Designing a nanobody against a bacterial DUF5615 domain-containing protein

Target sequence: MKIFLDENLPRKLVRMLRAEGHDVESVYTLRLQGLANGKLYEFAKESFDLCFTRDSGFANAARGATTSTRLTLLRVTLLQKPQDEFVLDFITAFRKTDWGKFGNGDDWP

Starting nanobody: QVQLQESGGGLVQAGGSLRLSCAASGTISSIIERGWYRQAPGKERELVASIIGSFIIKYADSVKGRFTISRDNAKNTVYLQMNSLKPEDTAVYYCAVRKLTREDDEDDFDYWGQGTQVTVSS

In silico complex, binder last:
């Protein structure tokens, strides 16, 4: 899958999801810090299958959009933990997810 | 693989204009960033301008307001319009593209053109 990570997710996830066989970029790897959420959403919609964010406002805006896009933007609701534990929780949930159950702007997992 | 064909370099007087072109061919569907870099003698290669996706544009501070990056999606071509040229713009200009990657190569663009010389005389 083509995956885009918002800035508020650990940088380690890029490497770990790439090791899982996905094409992954983030706000950090593309130097998109400071880009407004509307522009970030249009960029993600154009180039990616999944987008992960912790920003509830971003997810709420995506949920309200009329979409025939393949992009699914998800709000990560995993508990805040030290980075290594959070990344493990993320990868664990990612591996067992049925992506067909999720709509654009949904909470994940 | 991606092949990049550059054109439009040359000699121009200060205050003049040039337009660089870079046509991309090959496996281009996964290209996520297209840009121009330059390297002056004795200096390190620096970003001049890039397009991320189809519409997110970045410029080096030294060229803002003078240079314009654009692309023609139908021709898979990226352009650099260079106006109000200065002697310090003298460099070899490289077209470069980055593809979506599964590898952790953070410092390199994936593909580079051969470079085109731009010389701005005083």
């Amino acid at each position: 899958m083509k995956i885009f990570l918002d800035e508020n997710l650990p940088r380690k996830l890029v490497r770990m999801l790439r090791a899982e066989g996905h094409d992954v970029e983030s706000v950090y790897t593309l130097r998109l810090q400071g880009l407004a959420n509307g522009k970030l959403y249009e960029f993600a919609k154009e180039s990616f299958d999944l987008c992960f964010t912790r920003d509830s406002g971003f997810a709420n805006a995506a949920r309200g959009a009329t979409t025939s896009t393949r992009l699914t933007l998800l709000r990560v609701t995993l508990l805040q933990k030290p980075q290594d534990e959070f990344v493990l929780d993320f990868i664990t949930a990612f591996r067992k997810t049925d992506w067909g159950k999720f709509g654009n702007g949904d909470d994940w997992p | 693989q991606v092949q990049l064909q550059e054109s439009g370099g040359g000699l121009v007087q200060a205050g003049g204009s040039l337009r660089l072109s870079c046509a991309a061919s090959g496996t281009i569907s996964s290209i996520i960033e297209r840009g121009w870099y330059r390297q002056a003698p004795g200096k390190e290669r620096e970003l001049v301008a890039s397009i991320i996706g189809s519409f997110i544009i970045k410029y080096a501070d030294s060229v803002k307001g003078r240079f314009t990056i654009s692309r023609d999606n139908a021709k898979n071509t990226v352009y650099l319009q260079m106006n109000s040229l200065k002697p310090e713009d003298t460099a070899v200009y490289y077209c470069a593209v980055r593809k979506l990657t599964r590898e952790d190569d953070e410092d390199d663009f994936d593909y580079w053109g051969q470079g085109t010389q731009v010389t701005v005389s005083s």

The site combines the target's helices around Arg18, Leu30 and Phe43, strand residues Lys2 and Asp23 to Glu25, and loop residues including Arg31, Leu32 and Phe48. Numbering is sequential along each chain, rather than by an antibody scheme. Every structure and binding effect described here is computed, not measured. Each variant changes the running best, initially the starting nanobody, and is discarded unless stated otherwise.

1. Q: What happens with leucine in place of Phe55 (CDR2) and methionine in place of Thr101 (CDR3)?
A: The variant comes out far behind in the prediction. Leu55 keeps the ring's contact with target Glu42 but loses Phe43, perhaps costing aromatic packing. Met101 trades a backbone hydrogen bond to target Arg18 for packing there and a backbone bond with Val24.

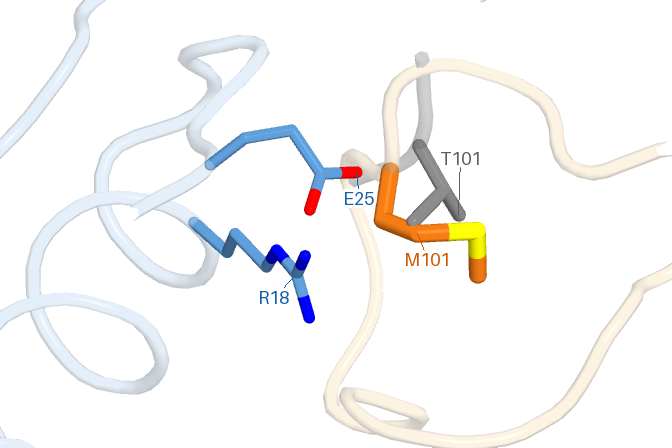
Methionine in place of Thr101 near target Arg18 and Glu25, with the old side chain gray, the new one orange and target residues blue. Dashes in these pictures mark polar contacts in a single prediction; the discussion ignores those that don't recur across predictions.

2. Q: What about leucine in place of Phe55 with phenylalanine in place of Leu100 (CDR3)?
A: This is predicted to weaken binding. Leu55 again misses target Phe43. Phe100 merely matches leucine's contacts with target Lys2, Asp23, Glu25 and Phe48, while binder Arg102 stops packing against Gly21 and Asp23.

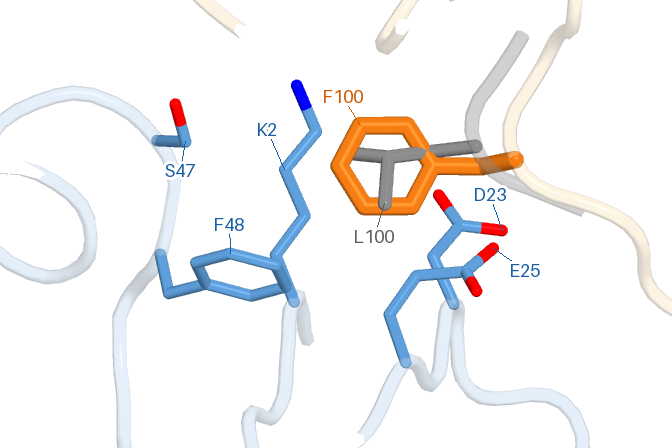
Phenylalanine in place of Leu100, with target Lys2, Asp23, Glu25 and Phe48.

3. Q: How does leucine in place of Ile32 (CDR1) fare with histidine in place of Arg98 (CDR3)?
A: Predicted binding weakens greatly, and the nanobody sits differently. Isoleucine touches target Leu30, Phe43 and Phe48, whereas leucine retains only Phe43. Arginine forms a salt bridge with target Glu25 and a hydrogen bond to Thr29's backbone; the shorter, mostly neutral histidine holds no lasting contact.

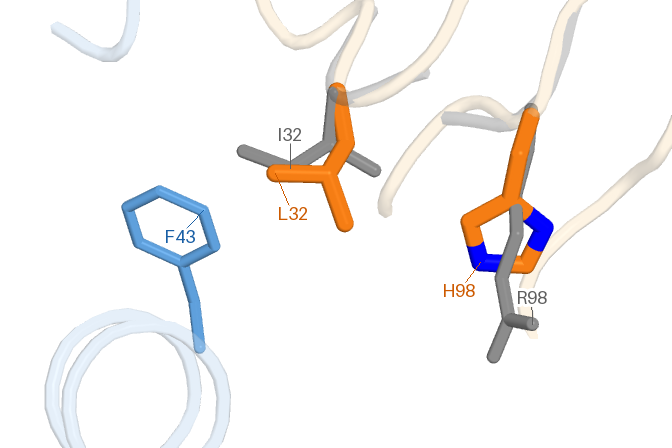
Histidine in place of Arg98 and leucine in place of Ile32, with target Phe43 and the old binder overlaid on the new pose.

4. Q: What follows from histidine in place of Ser54 (CDR2) and tryptophan in place of Thr101?
A: The variant falls far behind in the prediction, with no reliable binding position. Ser54 normally hydrogen-bonds to target Glu46 through both backbone and side chain, and Thr101's backbone bonds to Arg18. Either ring might crowd these partners.

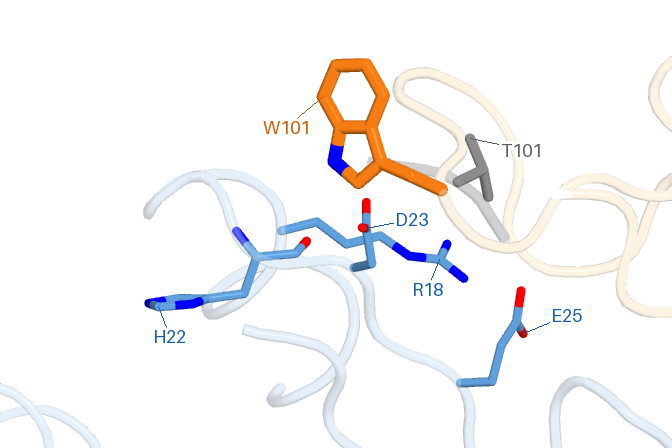
Tryptophan in place of Thr101, with target Arg18, His22, Asp23 and Glu25.

5. Q: What do tryptophan in place of Phe55 and tryptophan in place of Glu103 (CDR3) do?
A: They are predicted to weaken binding. Trp55 keeps target Glu42 and Phe43 and adds Lys39, but binder Ile56 loses Leu35. Trp103 gives up a backbone bond to target Arg18, only grazing it and Ala19, and binder Asp104 stops packing against Arg15. These losses may outweigh the larger ring's reach.

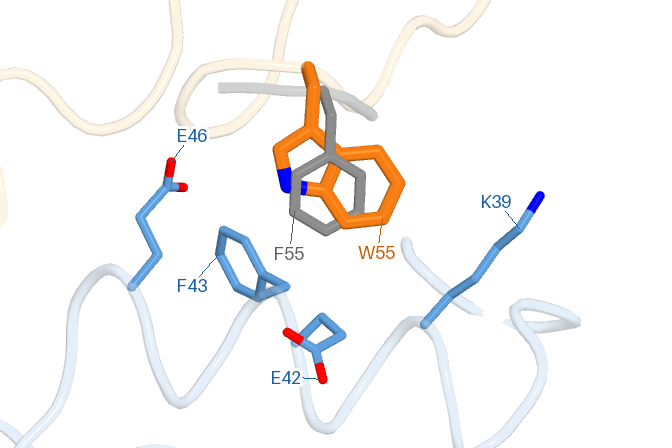
Tryptophan in place of Phe55, with target Lys39, Glu42, Phe43 and Glu46.

6. Q: Suppose we put valine in place of Ile32 and leucine in place of Phe55?
A: Binding is predicted to weaken sharply, and the placement becomes uncertain. Both original residues lie against target Phe43, so shrinking them together may leave its ring poorly covered.

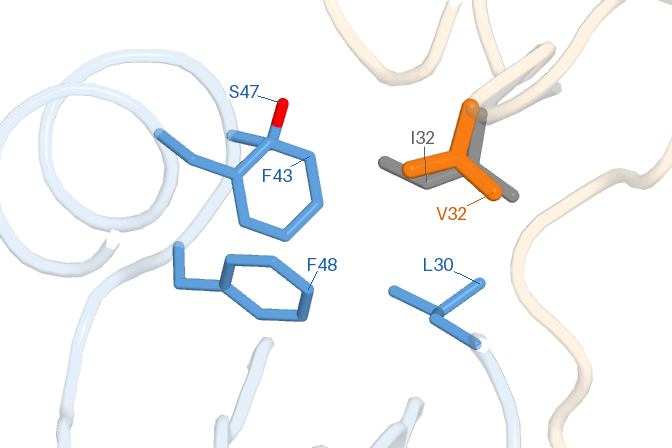
Valine in place of Ile32, with target Leu30, Phe43 and Phe48.

7. Q: And leucine in place of Ser54 with histidine in place of Phe55?
A: The prediction puts this far behind. Leu54 keeps the backbone bond to target Glu46 and rests against it, but lacks serine's hydrogen-bonding hydroxyl. The more polar His55 leaves target Glu42 and Phe43 and only brushes Glu46.

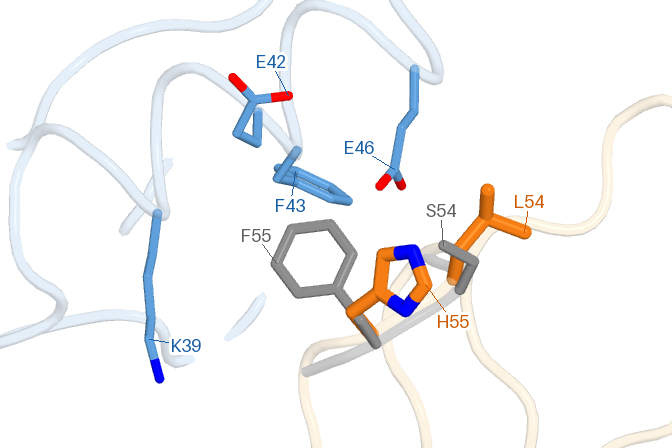
Histidine in place of Phe55 and leucine in place of Ser54, with target Glu42, Phe43 and Glu46.

8. Q: What comes of asparagine in place of Arg98 and aspartate in place of Glu103?
A: Predicted binding is much weaker, with no dependable arrangement. Asparagine cannot form the salt bridge to target Glu25, which may matter more than relieving arginine's repulsion from Arg18 and Arg31. Asp103 keeps glutamate's charge, and its share is unclear.

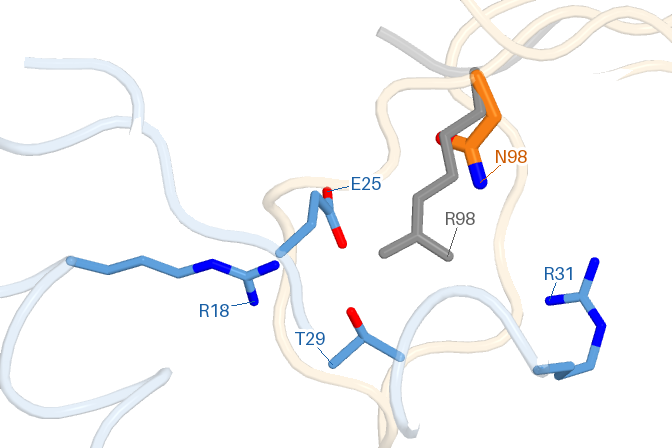
Asparagine in place of Arg98, overlaid on the earlier pose, with target Arg18, Glu25, Thr29 and Arg31.

9. Q: How about valine in place of Phe55 and threonine in place of Lys58 (CDR2)?
A: This comes out far behind in the prediction and finds no convincing placement. Valine may be too short to cover target Phe43, and threonine to reach Arg31's backbone, which lysine hydrogen-bonds to.

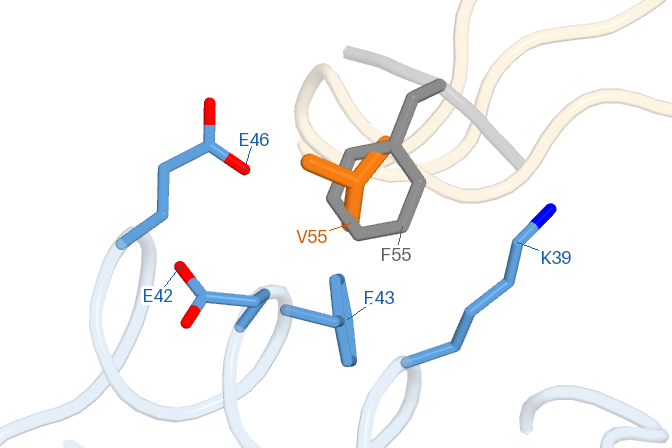
Valine in place of Phe55, with target Lys39, Glu42, Phe43 and Glu46.

10. Q: What is the effect of phenylalanine in place of Ile32 and valine in place of Ile52 (CDR2)?
A: The pair is predicted to weaken binding greatly, leaving the geometry unresolved. A rigid ring may fit poorly among target Leu30, Phe43 and Phe48. Valine also trims the side chain that meets target Leu32 and Phe43.

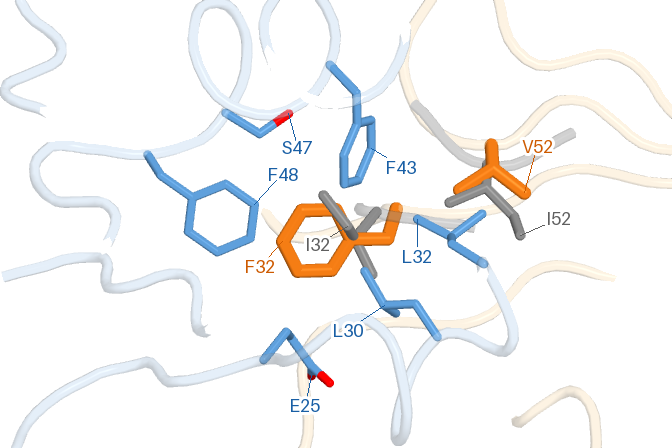
Phenylalanine in place of Ile32 and valine in place of Ile52, with target Leu30, Leu32, Phe43 and Phe48.

11. Q: What if we put lysine in place of Gly53 (CDR2) and threonine in place of Phe55?
A: The variant lands far behind in the prediction, without a trustworthy placement. Gly53 just skims target Phe43 and Glu46, where a side chain may lack room, and threonine removes the ring that covers Phe43.

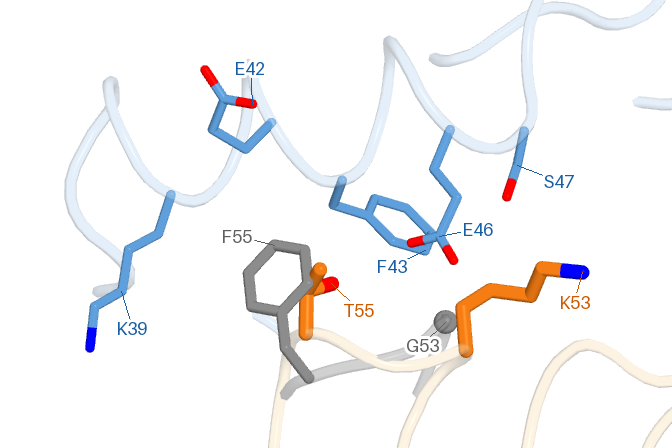
Lysine in place of Gly53 and threonine in place of Phe55, with target Glu42, Phe43 and Glu46.

12. Q: How does valine in place of Ile32 combine with tryptophan in place of Phe55?
A: Predicted binding drops steeply, and no clear binding position emerges. Trp55 still reaches target Phe43 in variant 5, so suspicion falls on the shortened Val32, although it is never tested alone.

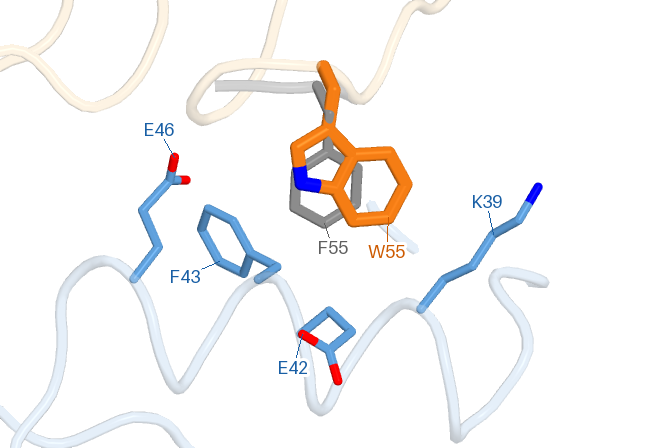
Tryptophan in place of Phe55, with target Lys39, Glu42, Phe43 and Glu46.

13. Q: What happens with glutamine in place of Thr101 and glycine in place of Glu103?
A: This is predicted to strengthen binding and becomes the running best. Gln101 keeps the backbone bond to target Arg18, packs against it, and adds backbone bonds to Glu25 and Val24. Gly103 bonds backbone to backbone with target Arg18, and binder Phe55 gains Glu46, though Asp104 stops packing against Arg15. Glycine's flexibility may help the loop settle along the target's strand, but the credit cannot be divided.

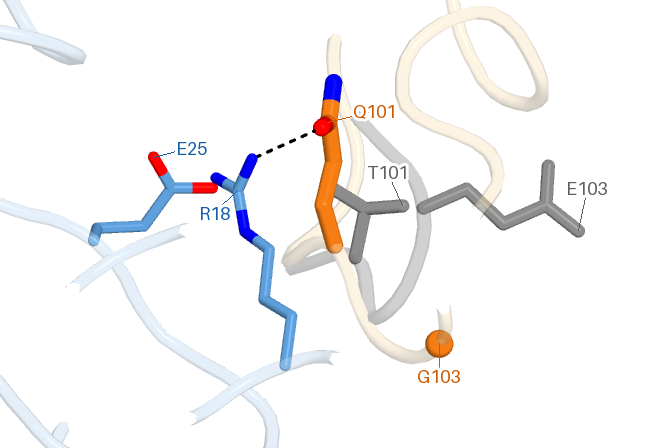
Glutamine in place of Thr101 and glycine in place of Glu103, with target Arg18 and Glu25.

14. Q: What about asparagine in place of Ser30 (CDR1) and isoleucine in place of Leu100?
A: The variant comes out ahead in the prediction, and both changes join the running best. Leu100 touches target Lys2, Asp23 and Phe48 in the preceding design; isoleucine adds Val24 and Glu25, perhaps because branching near the backbone suits this strand. Asn30 lightly touches target Lys2 and Asp23, where serine has no stable contact, so it may also contribute.

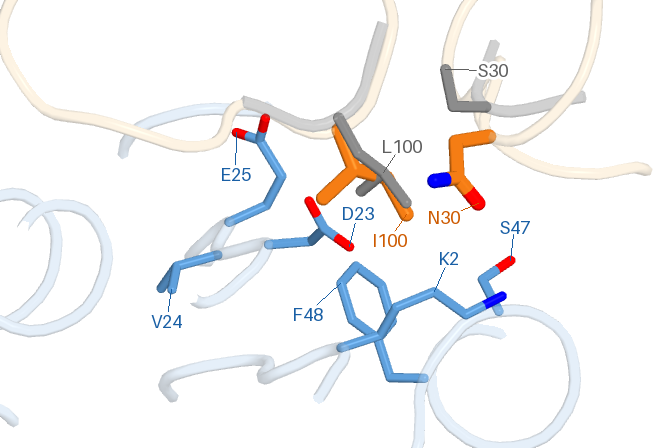
Isoleucine in place of Leu100 and asparagine in place of Ser30, with target Lys2, Asp23, Val24, Glu25 and Phe48.

15. Q: How do threonine in place of Ile52 and valine in place of Gly53 fare?
A: They are predicted to weaken binding severely, and the placement is unreliable. Threonine would bring a hydroxyl to the nonpolar target Leu32 and Phe43, while valine may crowd glycine's spot beside Phe43 and Glu46.

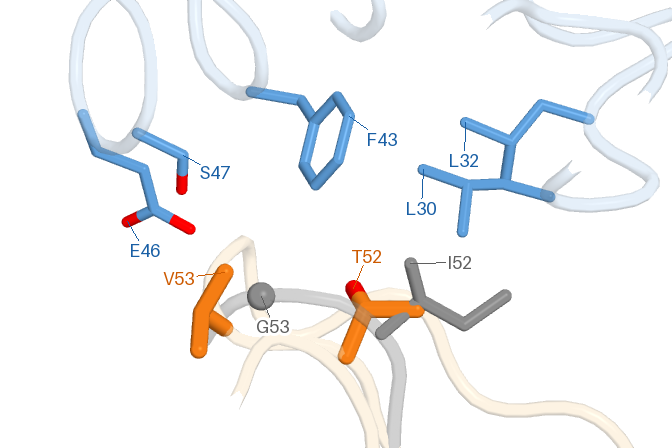
Valine in place of Gly53 and threonine in place of Ile52, overlaid on the earlier pose, with target Leu32, Phe43 and Glu46.

16. Q: What follows from valine in place of Ile52 and tyrosine in place of Phe109 (CDR3)?
A: The prediction is about level, so the running best stands. Val52 preserves contact with target Leu32 and Phe43, which points to Phe32 as the likelier problem in variant 10. Neither ring at 109 holds a target contact. Binder Lys58 shifts its bond from target Arg31 to Leu30, and Arg98 loses both its Glu25 salt bridge and its closeness to Arg18, effects that may cancel.

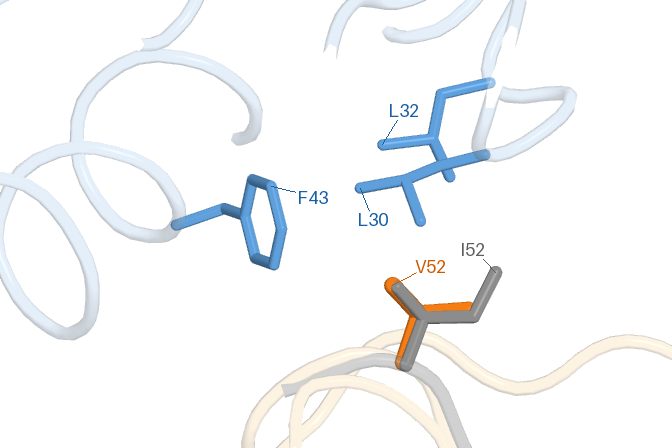
Valine in place of Ile52, with target Leu30, Leu32 and Phe43.

17. Q: And glycine in place of Ile100 with methionine in place of Gly103?
A: This comes out behind in the prediction. Gly100 makes backbone bonds to target Arg18, Val24 and Glu25 but forfeits isoleucine's packing, including against Phe48. Met103 lies against target Arg18 and Ala19 without glycine's backbone bond. Binder Asn30 and Ile32 gain contacts, but Ile52, Ile56 and Gln101 lose some, so the new bonds seem insufficient compensation.

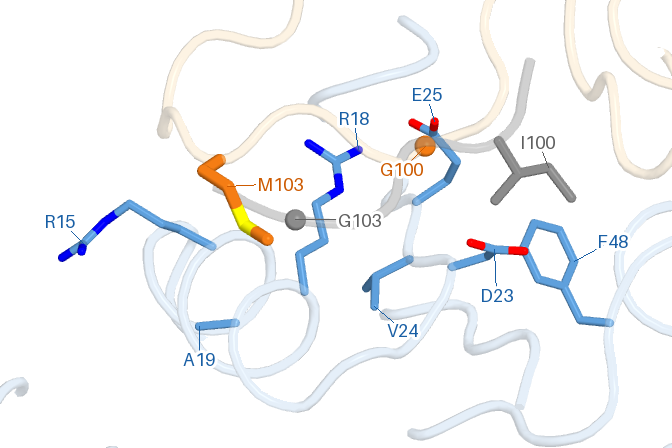
Glycine in place of Ile100 and methionine in place of Gly103, with target Arg18, Ala19, Val24, Glu25 and Phe48.

The best design overall is variant 14, carrying Asn30, Ile100, Gln101 and Gly103. It comes out far ahead of the start in the prediction, with a confidently modelled interface.

Final sequence: QVQLQESGGGLVQAGGSLRLSCAASGTISNIIERGWYRQAPGKERELVASIIGSFIIKYADSVKGRFTISRDNAKNTVYLQMNSLKPEDTAVYYCAVRKIQRGDDEDDFDYWGQGTQVTVSS

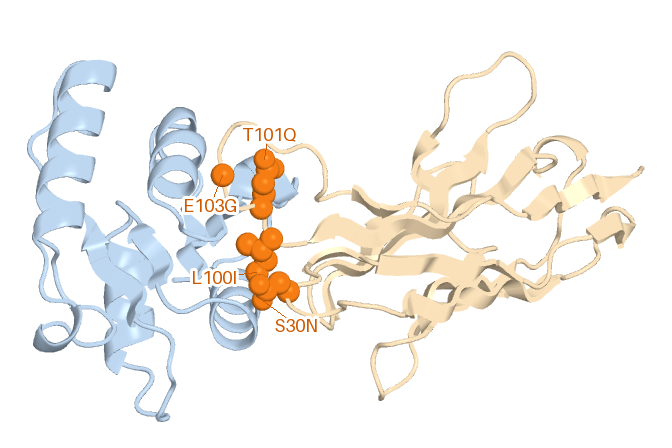
The final complex, with the target pale blue, the binder pale orange and side chains that differ from the start as orange spheres.

What does this target want from a binder? Because the changes come in pairs, preferences at single positions are inferences. The predictions favor nonpolar cover for target Phe43 and its neighbors, supplied by binder Ile32, Phe55, Ile56 and isoleucine or valine at 52. Around that patch they favor small Gly53, a Ser54 hydroxyl for target Glu46, and Glu33 and Lys58 for Arg31. In CDR3 they favor long, positive Arg98 near target Glu25, branched Ile100 against the strand and Phe48, and Gln101 with Gly103 hydrogen-bonding to Arg18, while Arg102 pairs with Asp23. They argue against replacing binder Ile32, Phe55 or Arg98, adding bulk at 53, 54 or 103, or stripping the side chain from 100.